The surface in question is a mixed one. Greasy aromatic and aliphatic side chains lie next to a cluster of acidic ones, so a binder here has to satisfy both. The target is a polymerase beta nucleotidyltransferase domain-containing protein, and the binder is a nanobody that covers this patch with its three CDR loops. Everything said here about structure and binding is computed; nothing has been measured.

Target sequence: MELEKLPKSIQDELNIAKEIILTAGAKEIYIFGSIARGDYSDNSDIDLAIIGLEKSKFFHVYGELLEKLRHDIDVIGLDYDNEFSTELKKSGTLIRVA

Starting nanobody: QVQLVESGGGLVQPGRSLRLSCAASGYTGRLHLMAWYRQAPGKQRELVASILLSGYTIYADSVKGRFTISRDNGKNTVYLQMNSLKPEDTAVYYCNVYFLDYWGQGTQVTVSS

A model of the two together, with the target as the first chain:
């Protein structure tokens, strides 16, 4: 997938999200869900998966994303040892964006 | 504090259906990932199904095609439609919100002749 072909509204939101997440200390950011599958519109939810964010910071970062972004957003820690992350890595489409 | 209340369990015959509900209270916003887990006697708690705010779903292999998770974001409620129930589905079912360590009493599902 070429990220530059995404709607500008989604590209702008991804840039805001990347700055917030990376400033908080995360190492890697991926998209998944409808955007990663190419099944999206200007109003699609943004599904992000991250690596390297300390668990103690997660809800603060998620809260800031919900406050600053106009799209609905989901964030999942890929390195937070849980079964959702395991299944996502196994069967999901993850596209690195930072 | 978020409080989770599961309901809808019961005793049913194999092949029948049940619908579980989980209401989350004590929070006025929309909750992130919501999920159903189950625990049979002597076994570890296992993920059954989960659903993101966006509606993206993941299912355990053992329930794919038989169970459907859904949510009502306006009510912070998650549902589990369980069709074609088998004895192996017998367990206490719990709902949970991602990354929170809050577990309620659960709701018992027993599938037996």
């Amino acid at each position: 997938m070429e990220l530059e072909k995404l709607p500008k509204s989604i590209q702008d939101e991804l840039n805001i999200a990347k700055e917030i997440i990376l400033t908080a200390g995360a190492k890697e950011i991926y998209i998944f869900g409808s955007i990663a599958r190419g099944d999206y519109s200007d109003n699609s939810d943004i599904d992000l998966a991250i690596i390297g964010l300390e668990k103690s910071k997660f809800f603060h970062v998620y809260g800031e994303l919900l406050e600053k972004l106009r799209h609905d957003i989901d964030v999942i820690g890929l390195d937070y040892d849980n079964e959702f992350s395991t299944e996502l890595k196994k069967s999901g489409t993850l596209i690195r964006v930072a | 504090q978020v409080q989770l209340v599961e309901s809808g369990g019961g005793l049913v015959q194999p092949g029948r259906s049940l619908r579980l509900s989980c209401a989350a209270s004590g929070y006025t916003g929309r909750l992130h990932l919501m999920a159903w887990y189950r625990q049979a006697p002597g076994k570890q708690r296992e993920l059954v199904a989960s659903i993101l705010l966006s509606g993206y779903t993941i299912y355990a292999d053992s329930v794919k095609g038989r169970f459907t998770i859904s949510r009502d974001n306006g009510k912070n409620t998650v549902y589990l439609q369980m069709n074609s129930l088998k004895p192996e589905d017998t367990a206490v079912y719990y709902c949970n919100v991602y990354f929170l360590d809050y577990w309620g009493q659960g709701t018992q599902v027993t599938v037996s002749s």

Residues are numbered sequentially along each chain. On the target, the greasy part includes Phe32, Phe58, Phe59, Tyr62, Ile76, Phe84 and Leu88, and the acidic part includes Asp45, Asp47, Asp72, Asp74, Glu83 and Glu87. In the starting model, the binder's Leu52, Tyr56 and Ile58 (CDR2) lie against the greasy side around Phe84. Its Ser54 (CDR2) hydrogen-bonds to Asp47 and Asp74, and its Arg30 (CDR1) forms a salt bridge with Asp72. The parent is the best design so far, at first the starting nanobody.

Trial 1: positions 32 and 52

Do p.His32Leu in CDR1 and p.Leu52Lys in CDR2 together improve predicted binding, or are they a liability?

Result: They are a predicted liability, and the parent stays. In the parent, His32 packs against the target's Tyr62, Asp74, Val75 and Ile76 and hydrogen-bonds to the backbone of Val75, while Leu52 nestles among Phe32, Asp74, Ile76 and Phe84. The new side chains cannot be placed reliably. Lysine's charge probably suits those greasy neighbours poorly, but the pair is not separated.

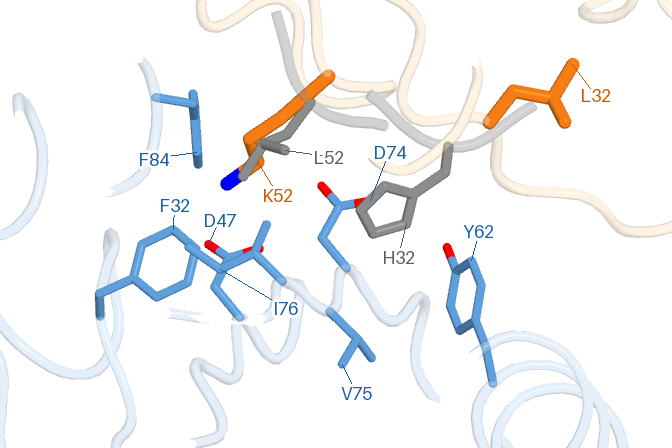
Close-up of p.His32Leu and p.Leu52Lys near the target's Tyr62, Asp74, Ile76 and Phe84, with the old side chains gray, the new ones orange and the target's residues blue. In every panel, a dashed line is a polar contact in that particular model; a bond that most other predictions lack is treated as absent in the text.

Trial 2: positions 33, 53 and 58

Kindly say what you would expect p.Leu33Arg in CDR1, with p.Leu53Ser and p.Ile58Leu in CDR2, to do to the predicted strength of binding, if anything.

Result: Probably weaken it; the design is predicted worse and the parent stays. Leu33 packs on the target's Phe84, Ile58 on Phe84, Glu87 and Leu88, and Leu53 offers a hydrogen bond from its own backbone to Asp74. The model of the variant is too uncertain to show what replaces these, so the contacts do not explain the result.

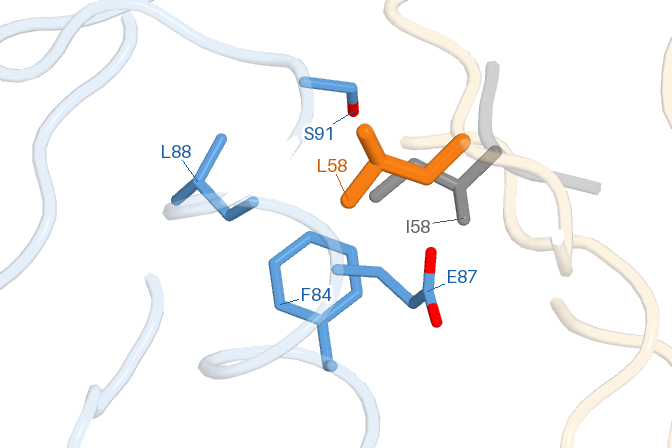
Close-up of p.Ile58Leu beside the target's Phe84, Glu87 and Leu88.

Trial 3: positions 32 and 98

Is the variant with p.His32Leu in CDR1 and p.Tyr98Asp in CDR3 worth pursuing for predicted binding?

Result: No, it is predicted to bind worse, and the parent stays. Tyr98 packs on the target's Phe58 and Ile76 and hydrogen-bonds to the backbone of Gly77; His32 makes a similar bond to Val75. Both replacements change the chemistry at these spots, but no trustworthy pose shows the consequence, and the cause remains open.

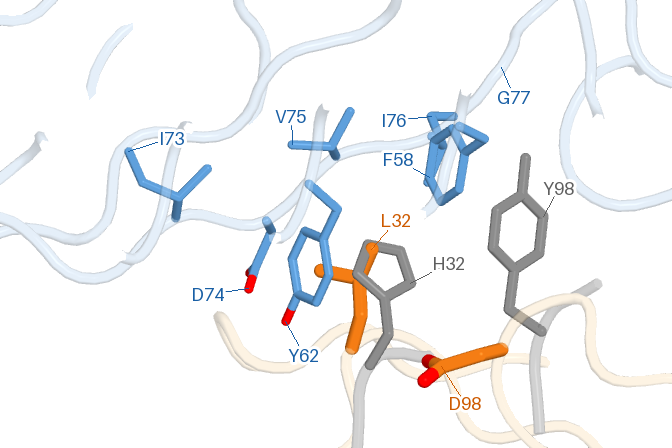
Close-up of p.His32Leu and p.Tyr98Asp near the target's Phe58, Tyr62, Val75 and Gly77.

Trial 4: positions 50, 52 and 98

With respect to the target, is the variant carrying p.Ser50Pro and p.Leu52Arg in CDR2 and p.Tyr98Met in CDR3 predicted to be an improvement on the parent?

Result: No, a predicted step backward, so the parent stays. Ser50 packs on the target's Phe84, Leu52 sits in the greasy group around Phe32, Ile76 and Phe84, and Tyr98 reaches Phe58, Ile76 and Gly77. The new contacts are unresolved. Arginine, like the lysine tried earlier, probably brings an unwelcome charge to position 52, though three replacements share the result.

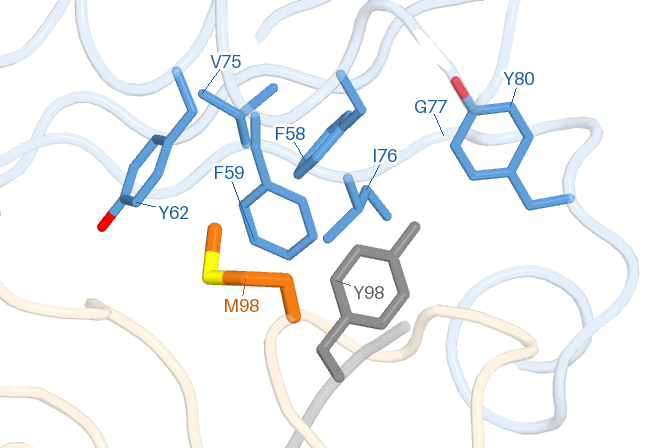
Close-up of p.Tyr98Met near the target's Phe58, Ile76 and Gly77.

Trial 5: positions 54 and 58

Do p.Ser54Pro and p.Ile58Tyr, both in CDR2, improve predicted binding, or are they a liability?

Result: They are a predicted liability, and the parent stays. Ser54 packs on the target's Asp45, hydrogen-bonds to Asp47 and Asp74 through its side chain, and adds a backbone bond to Asp74. Proline's side chain has no group for such bonds, which is a likely part of the cost. What tyrosine does beside Phe84, Glu87 and Leu88 is not resolved.

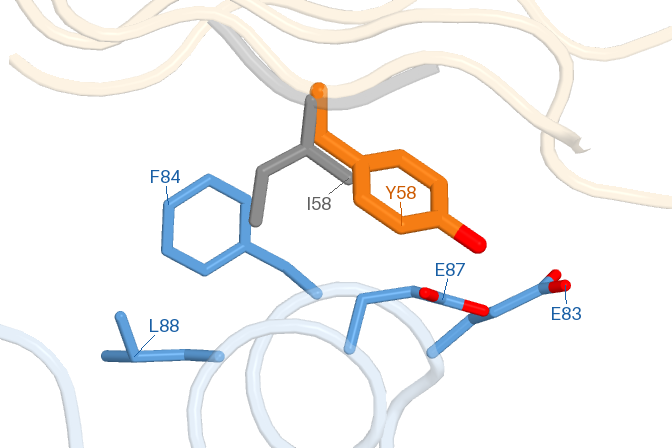
Close-up of p.Ile58Tyr, with the variant laid onto the earlier design's pose, near the target's Glu83, Phe84, Glu87 and Leu88.

Trial 6: positions 98 and 100

Kindly say what you would expect p.Tyr98Arg and p.Leu100Tyr, both in CDR3, to do to the predicted strength of binding, if anything.

Result: Probably weaken it; the pair is predicted worse and the parent stays. Leu100 has no steady contact with the target, so the contacts offer no account of its part. Tyr98 does have partners in Phe58, Ile76 and Gly77, and arginine perhaps cannot replace its aromatic packing in this pose. The model of the variant is too unsure to confirm that.

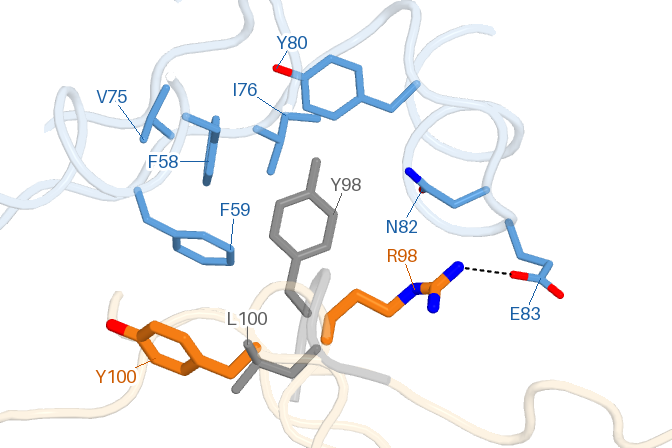
Close-up of p.Tyr98Arg and p.Leu100Tyr near the target's Phe58, Phe59, Ile76 and Glu83.

Trial 7: positions 56 and 58

Is the variant with p.Tyr56Asn and p.Ile58Phe, both in CDR2, worth pursuing for predicted binding?

Result: No, it is predicted to bind worse, and the parent stays. Tyr56 packs on the target's Phe32, Gly33, Phe84 and Leu88, next to Ile58 on Phe84, Glu87 and Leu88. Asparagine is small and polar, so it probably gives up much of that aromatic packing. The share owed to phenylalanine at 58 cannot be told, as no reliable contacts emerge.

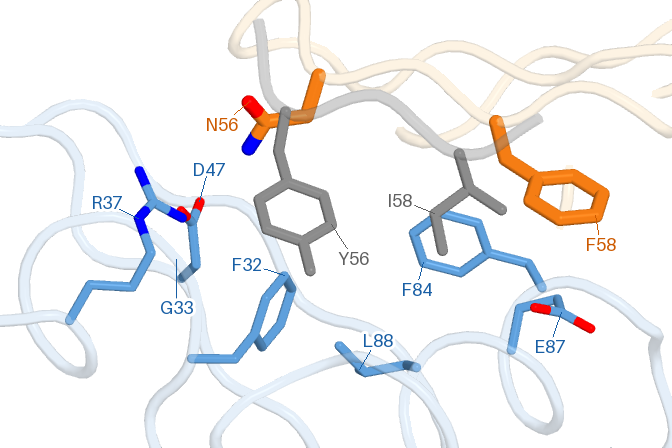
Close-up of p.Tyr56Asn and p.Ile58Phe near the target's Phe32, Phe84, Glu87 and Leu88.

Trial 8: positions 32 and 54

With respect to the target, is the variant carrying p.His32Leu in CDR1 and p.Ser54Thr in CDR2 predicted to be an improvement on the parent?

Result: Yes, a predicted improvement, and both replacements carry forward into a new parent. Leu32 gives up the histidine's bond to Val75 but packs on the target's Phe58, Tyr62 and Asp74. Thr54 keeps the hydrogen bonds to Asp47 and Asp74 and now also touches Asp72 and Ile73, plausibly because of its extra methyl group. These gains come despite the loss of Arg30's salt bridge with Asp72 and Phe99's packing on Lys55.

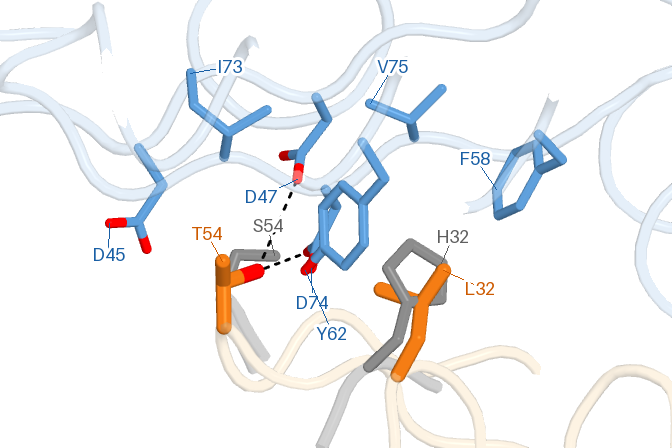
Close-up of p.His32Leu and p.Ser54Thr near the target's Asp45, Phe58, Tyr62 and Asp74.

Trial 9: positions 33, 56 and 98

Do p.Leu33Arg in CDR1, p.Tyr56Trp in CDR2 and p.Tyr98Asp in CDR3 together improve predicted binding, or are they a liability?

Result: They improve it by a large predicted margin, and all three carry forward. Arg33 trades packing on the target's Phe84 for a salt bridge with Glu83, a natural match of opposite charges. Trp56 packs on Phe32, Phe84, Glu87 and Leu88, and Asp98 exchanges the tyrosine's contacts for Phe59. The whole pose shifts: Arg30 regains its salt bridge with Asp72 and Ser50 bonds to Glu83, while Thr54 loses its bond to Asp47. No single replacement can claim the gain.

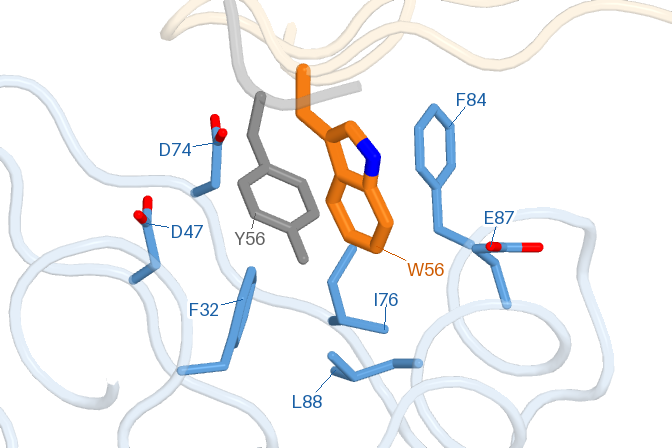
Close-up of p.Tyr56Trp near the target's Phe32, Phe84, Glu87 and Leu88.

Trial 10: positions 33 and 58

Kindly say what you would expect p.Arg33Gly in CDR1 and p.Ile58Val in CDR2 to do to the predicted strength of binding, if anything.

Result: Probably weaken it, and by a lot; the parent stays. Arg33's salt bridge with the target's Glu83 disappears, and Gly33 has only faint contact with Phe59 and Tyr62. The binder settles in a different pose, where Val58 meets Lys55, Phe58 and Tyr80 instead of Glu83, Phe84 and Glu87. Losing the charged side chain is a likely contributor, but the pair is not separated.

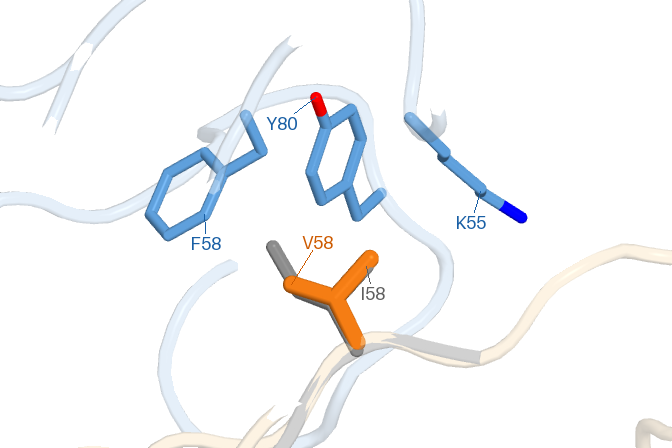
Close-up of p.Ile58Val, with the old binder laid onto the new pose, near the target's Lys55, Phe58 and Tyr80.

Trial 11: positions 56 and 98

Is the variant with p.Trp56Phe in CDR2 and p.Asp98Phe in CDR3 worth pursuing for predicted binding?

Result: No, it is predicted to bind far worse, and the parent stays. Trp56 covers the target's Phe32, Phe84, Glu87 and Leu88, and Asp98 lies against Phe59. Phenylalanine is smaller than tryptophan and may cover less of that surface. With no dependable pose for the variant, neither replacement can be singled out.

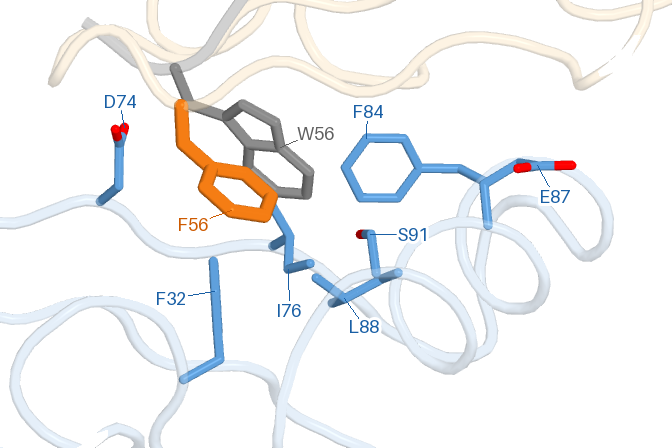
Close-up of p.Trp56Phe near the target's Phe32, Phe84, Glu87 and Leu88.

Trial 12: positions 53 and 58

With respect to the target, is the variant carrying p.Leu53Glu and p.Ile58Leu, both in CDR2, predicted to be an improvement on the parent?

Result: No, a large predicted step backward, so the parent stays. Leu53's backbone bonds to the target's Asp74, and Ile58 packs on Glu83, Phe84 and Glu87. Glutamate at 53 places a negative charge near an acidic residue, so repulsion is a reasonable suspicion. The variant's own contacts are too uncertain to test it.

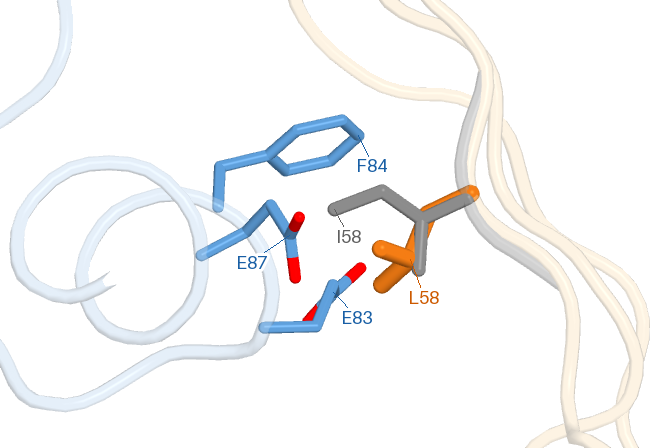
Close-up of p.Ile58Leu, with the variant laid onto the earlier design's pose, near the target's Glu83, Phe84 and Glu87.

Trial 13: positions 58 and 99

Do p.Ile58Asn in CDR2 and p.Phe99His in CDR3 improve predicted binding, or are they a liability?

Result: They are a serious predicted liability, and the parent stays. Ile58 packs on the target's Glu83, Phe84 and Glu87, while Phe99 rests on Asn82. Asparagine is polar where isoleucine is greasy, which probably weakens the contact with Phe84. Histidine's effect is hidden, since the new interface is not modelled with confidence.

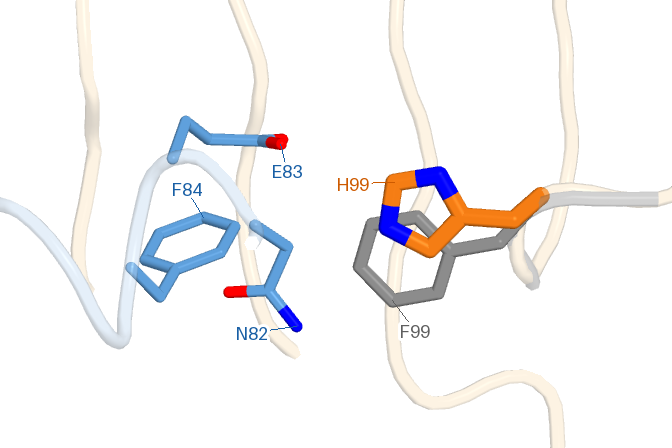
Close-up of p.Phe99His, with the variant laid onto the earlier design's pose, near the target's Asn82, Glu83 and Phe84.

Trial 14: positions 58 and 99

Kindly say what you would expect p.Ile58Leu in CDR2 and p.Phe99Tyr in CDR3 to do to the predicted strength of binding, if anything.

Result: Probably strengthen it; the design is predicted better, and both replacements carry forward. Leu58 touches the same target residues as isoleucine did: Glu83, Phe84 and Glu87. Tyr99 keeps the contact with Asn82 and adds packing and a hydrogen bond to Glu83. The tyrosine's hydroxyl, absent from phenylalanine, is the likeliest source of the gain, though the two changes arrive together.

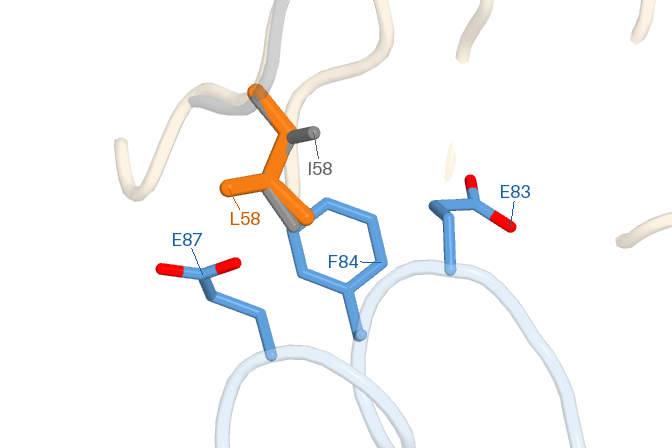
Close-up of p.Ile58Leu near the target's Glu83, Phe84 and Glu87.

Trial 15: positions 53 and 58

Is the variant with p.Leu53Trp and p.Leu58Gly, both in CDR2, worth pursuing for predicted binding?

Result: No, it is predicted to bind far worse, and the parent stays. Leu53 packs on the target's Asp72 and bonds to Asp74 through its backbone; Leu58 packs on Glu83, Phe84 and Glu87. Glycine has no side chain to fill the latter spot, a probable part of the loss. Tryptophan's share is unknown, because the variant's pose is unreliable.

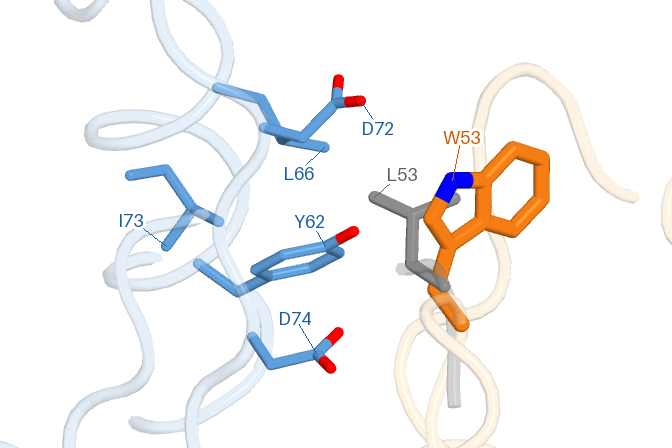
Close-up of p.Leu53Trp near the target's Tyr62, Leu66, Asp72 and Asp74.

Trial 16: positions 30 and 99

With respect to the target, is the variant carrying p.Arg30Leu in CDR1 and p.Tyr99Phe in CDR3 predicted to be an improvement on the parent?

Result: No, a large predicted step backward, so the parent stays. Arg30's salt bridge with the target's Asp72 gives way to slight contact between Leu30 and Tyr62 and Leu66. Tyr99's bond to Glu83 also goes, leaving Phe99 with little hold on Ile76 and Phe84. Both replacements remove a polar partner for an acidic residue, which probably explains much of the drop.

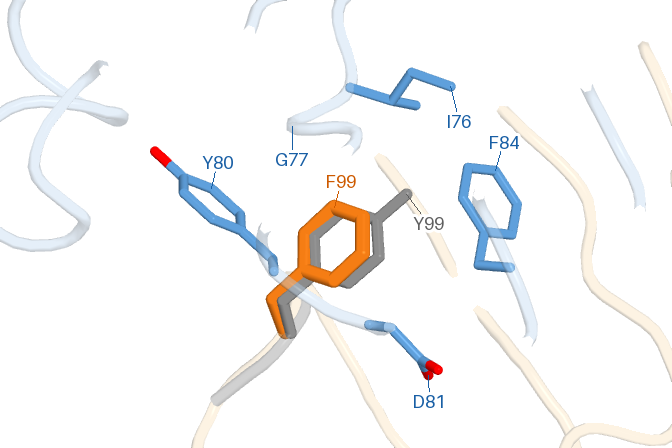
Close-up of p.Tyr99Phe, with the old binder laid onto the new pose, near the target's Ile76, Tyr80, Asp81 and Phe84.

Trial 17: positions 32 and 54

Do p.Leu32His in CDR1 and p.Thr54Ser in CDR2, which restore the starting residues, improve predicted binding, or are they a liability?

Result: They are a large predicted liability, and the parent stays. His32 regains its bond to the backbone of the target's Val75 but loses Phe58 and Phe59. Ser54 still bonds to Asp74, without threonine's packing on Asp45, Asp72 and Ile73. The pose shifts too, and Arg33 swaps Glu83 for Asp81. Reduced packing is a plausible cause, but the shift blurs it.

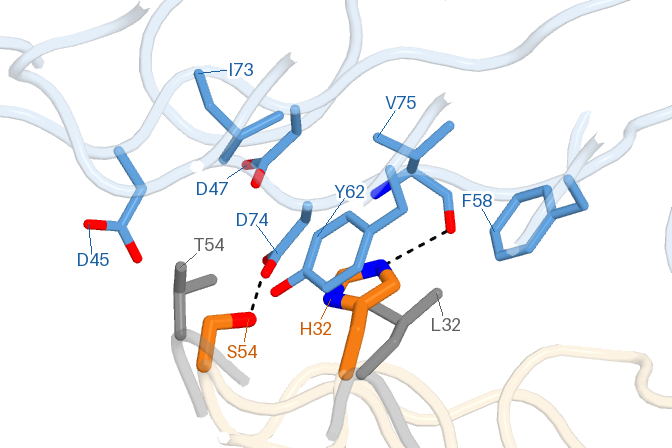
Close-up of p.Leu32His and p.Thr54Ser near the target's Asp45, Phe58, Tyr62, Asp74 and Val75.

Trial 18: positions 32, 58 and 99

Kindly say what you would expect p.Leu32Val in CDR1, p.Leu58Phe in CDR2 and p.Tyr99Phe in CDR3 to do to the predicted strength of binding, if anything.

Result: Probably weaken it, and heavily; the parent stays. Leu32 packs on the target's Phe58, Phe59 and Tyr62, Leu58 on Glu83, Phe84 and Glu87, and Tyr99 bonds to Glu83. Phenylalanine at 99 lacks the hydroxyl for that bond, a likely share of the loss. The other two shares cannot be read from so uncertain a model.

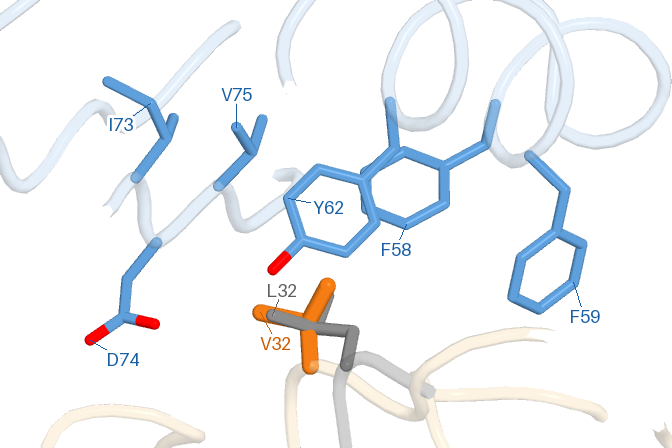
Close-up of p.Leu32Val near the target's Phe58, Phe59, Tyr62 and Val75.

What the target wants

The best design is the one from trial 14, predicted to bind far better than the start. It carries Leu32, Arg33, Thr54, Trp56, Leu58, Asp98 and Tyr99.

Final nanobody: QVQLVESGGGLVQPGRSLRLSCAASGYTGRLLRMAWYRQAPGKQRELVASILLTGWTLYADSVKGRFTISRDNGKNTVYLQMNSLKPEDTAVYYCNVDYLDYWGQGTQVTVSS

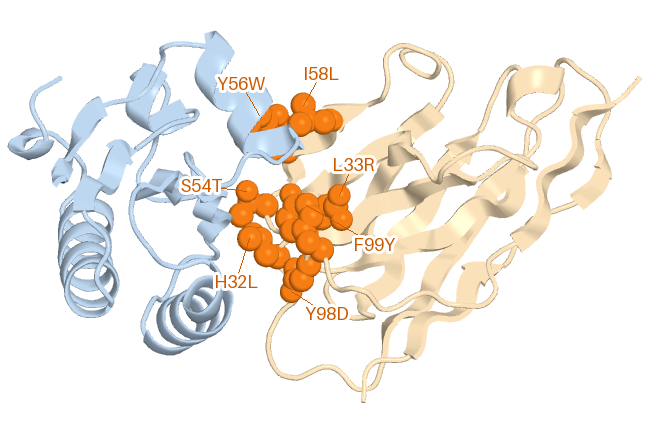
The whole final complex, with the target pale blue, the binder pale orange and the side chains that differ from the start shown as orange spheres.

The predictions favor a binder that answers both halves of this surface. For the acidic half, they favor arginine at 30 facing Asp72, arginine at 33 facing Glu83, tyrosine at 99 bonding to Glu83, and threonine at 54 beside Asp74. Arginine at 33 first appears in a losing combination, so its value may depend on its companions.

For the greasy half, they favor leucine at 32 against Phe58, Phe59 and Tyr62, leucine at 52 near Ile76 and Phe84, a broad aromatic at 56, ideally tryptophan, and leucine at 58 against Phe84. Leucine at 32 and 58 also appears in losing designs, so neither is sufficient alone.

Some things look best avoided: a positive charge at 52, proline at 54, asparagine at 56, and glycine or asparagine at 58. Leu53 is best left alone, since serine, glutamate and tryptophan all appear only in losing designs. Position 98 is the least settled: aspartate loses in one setting and belongs to the winning set in another. Because every trial changes several residues at once, these are leanings rather than rules, and single replacements would be the way to test them.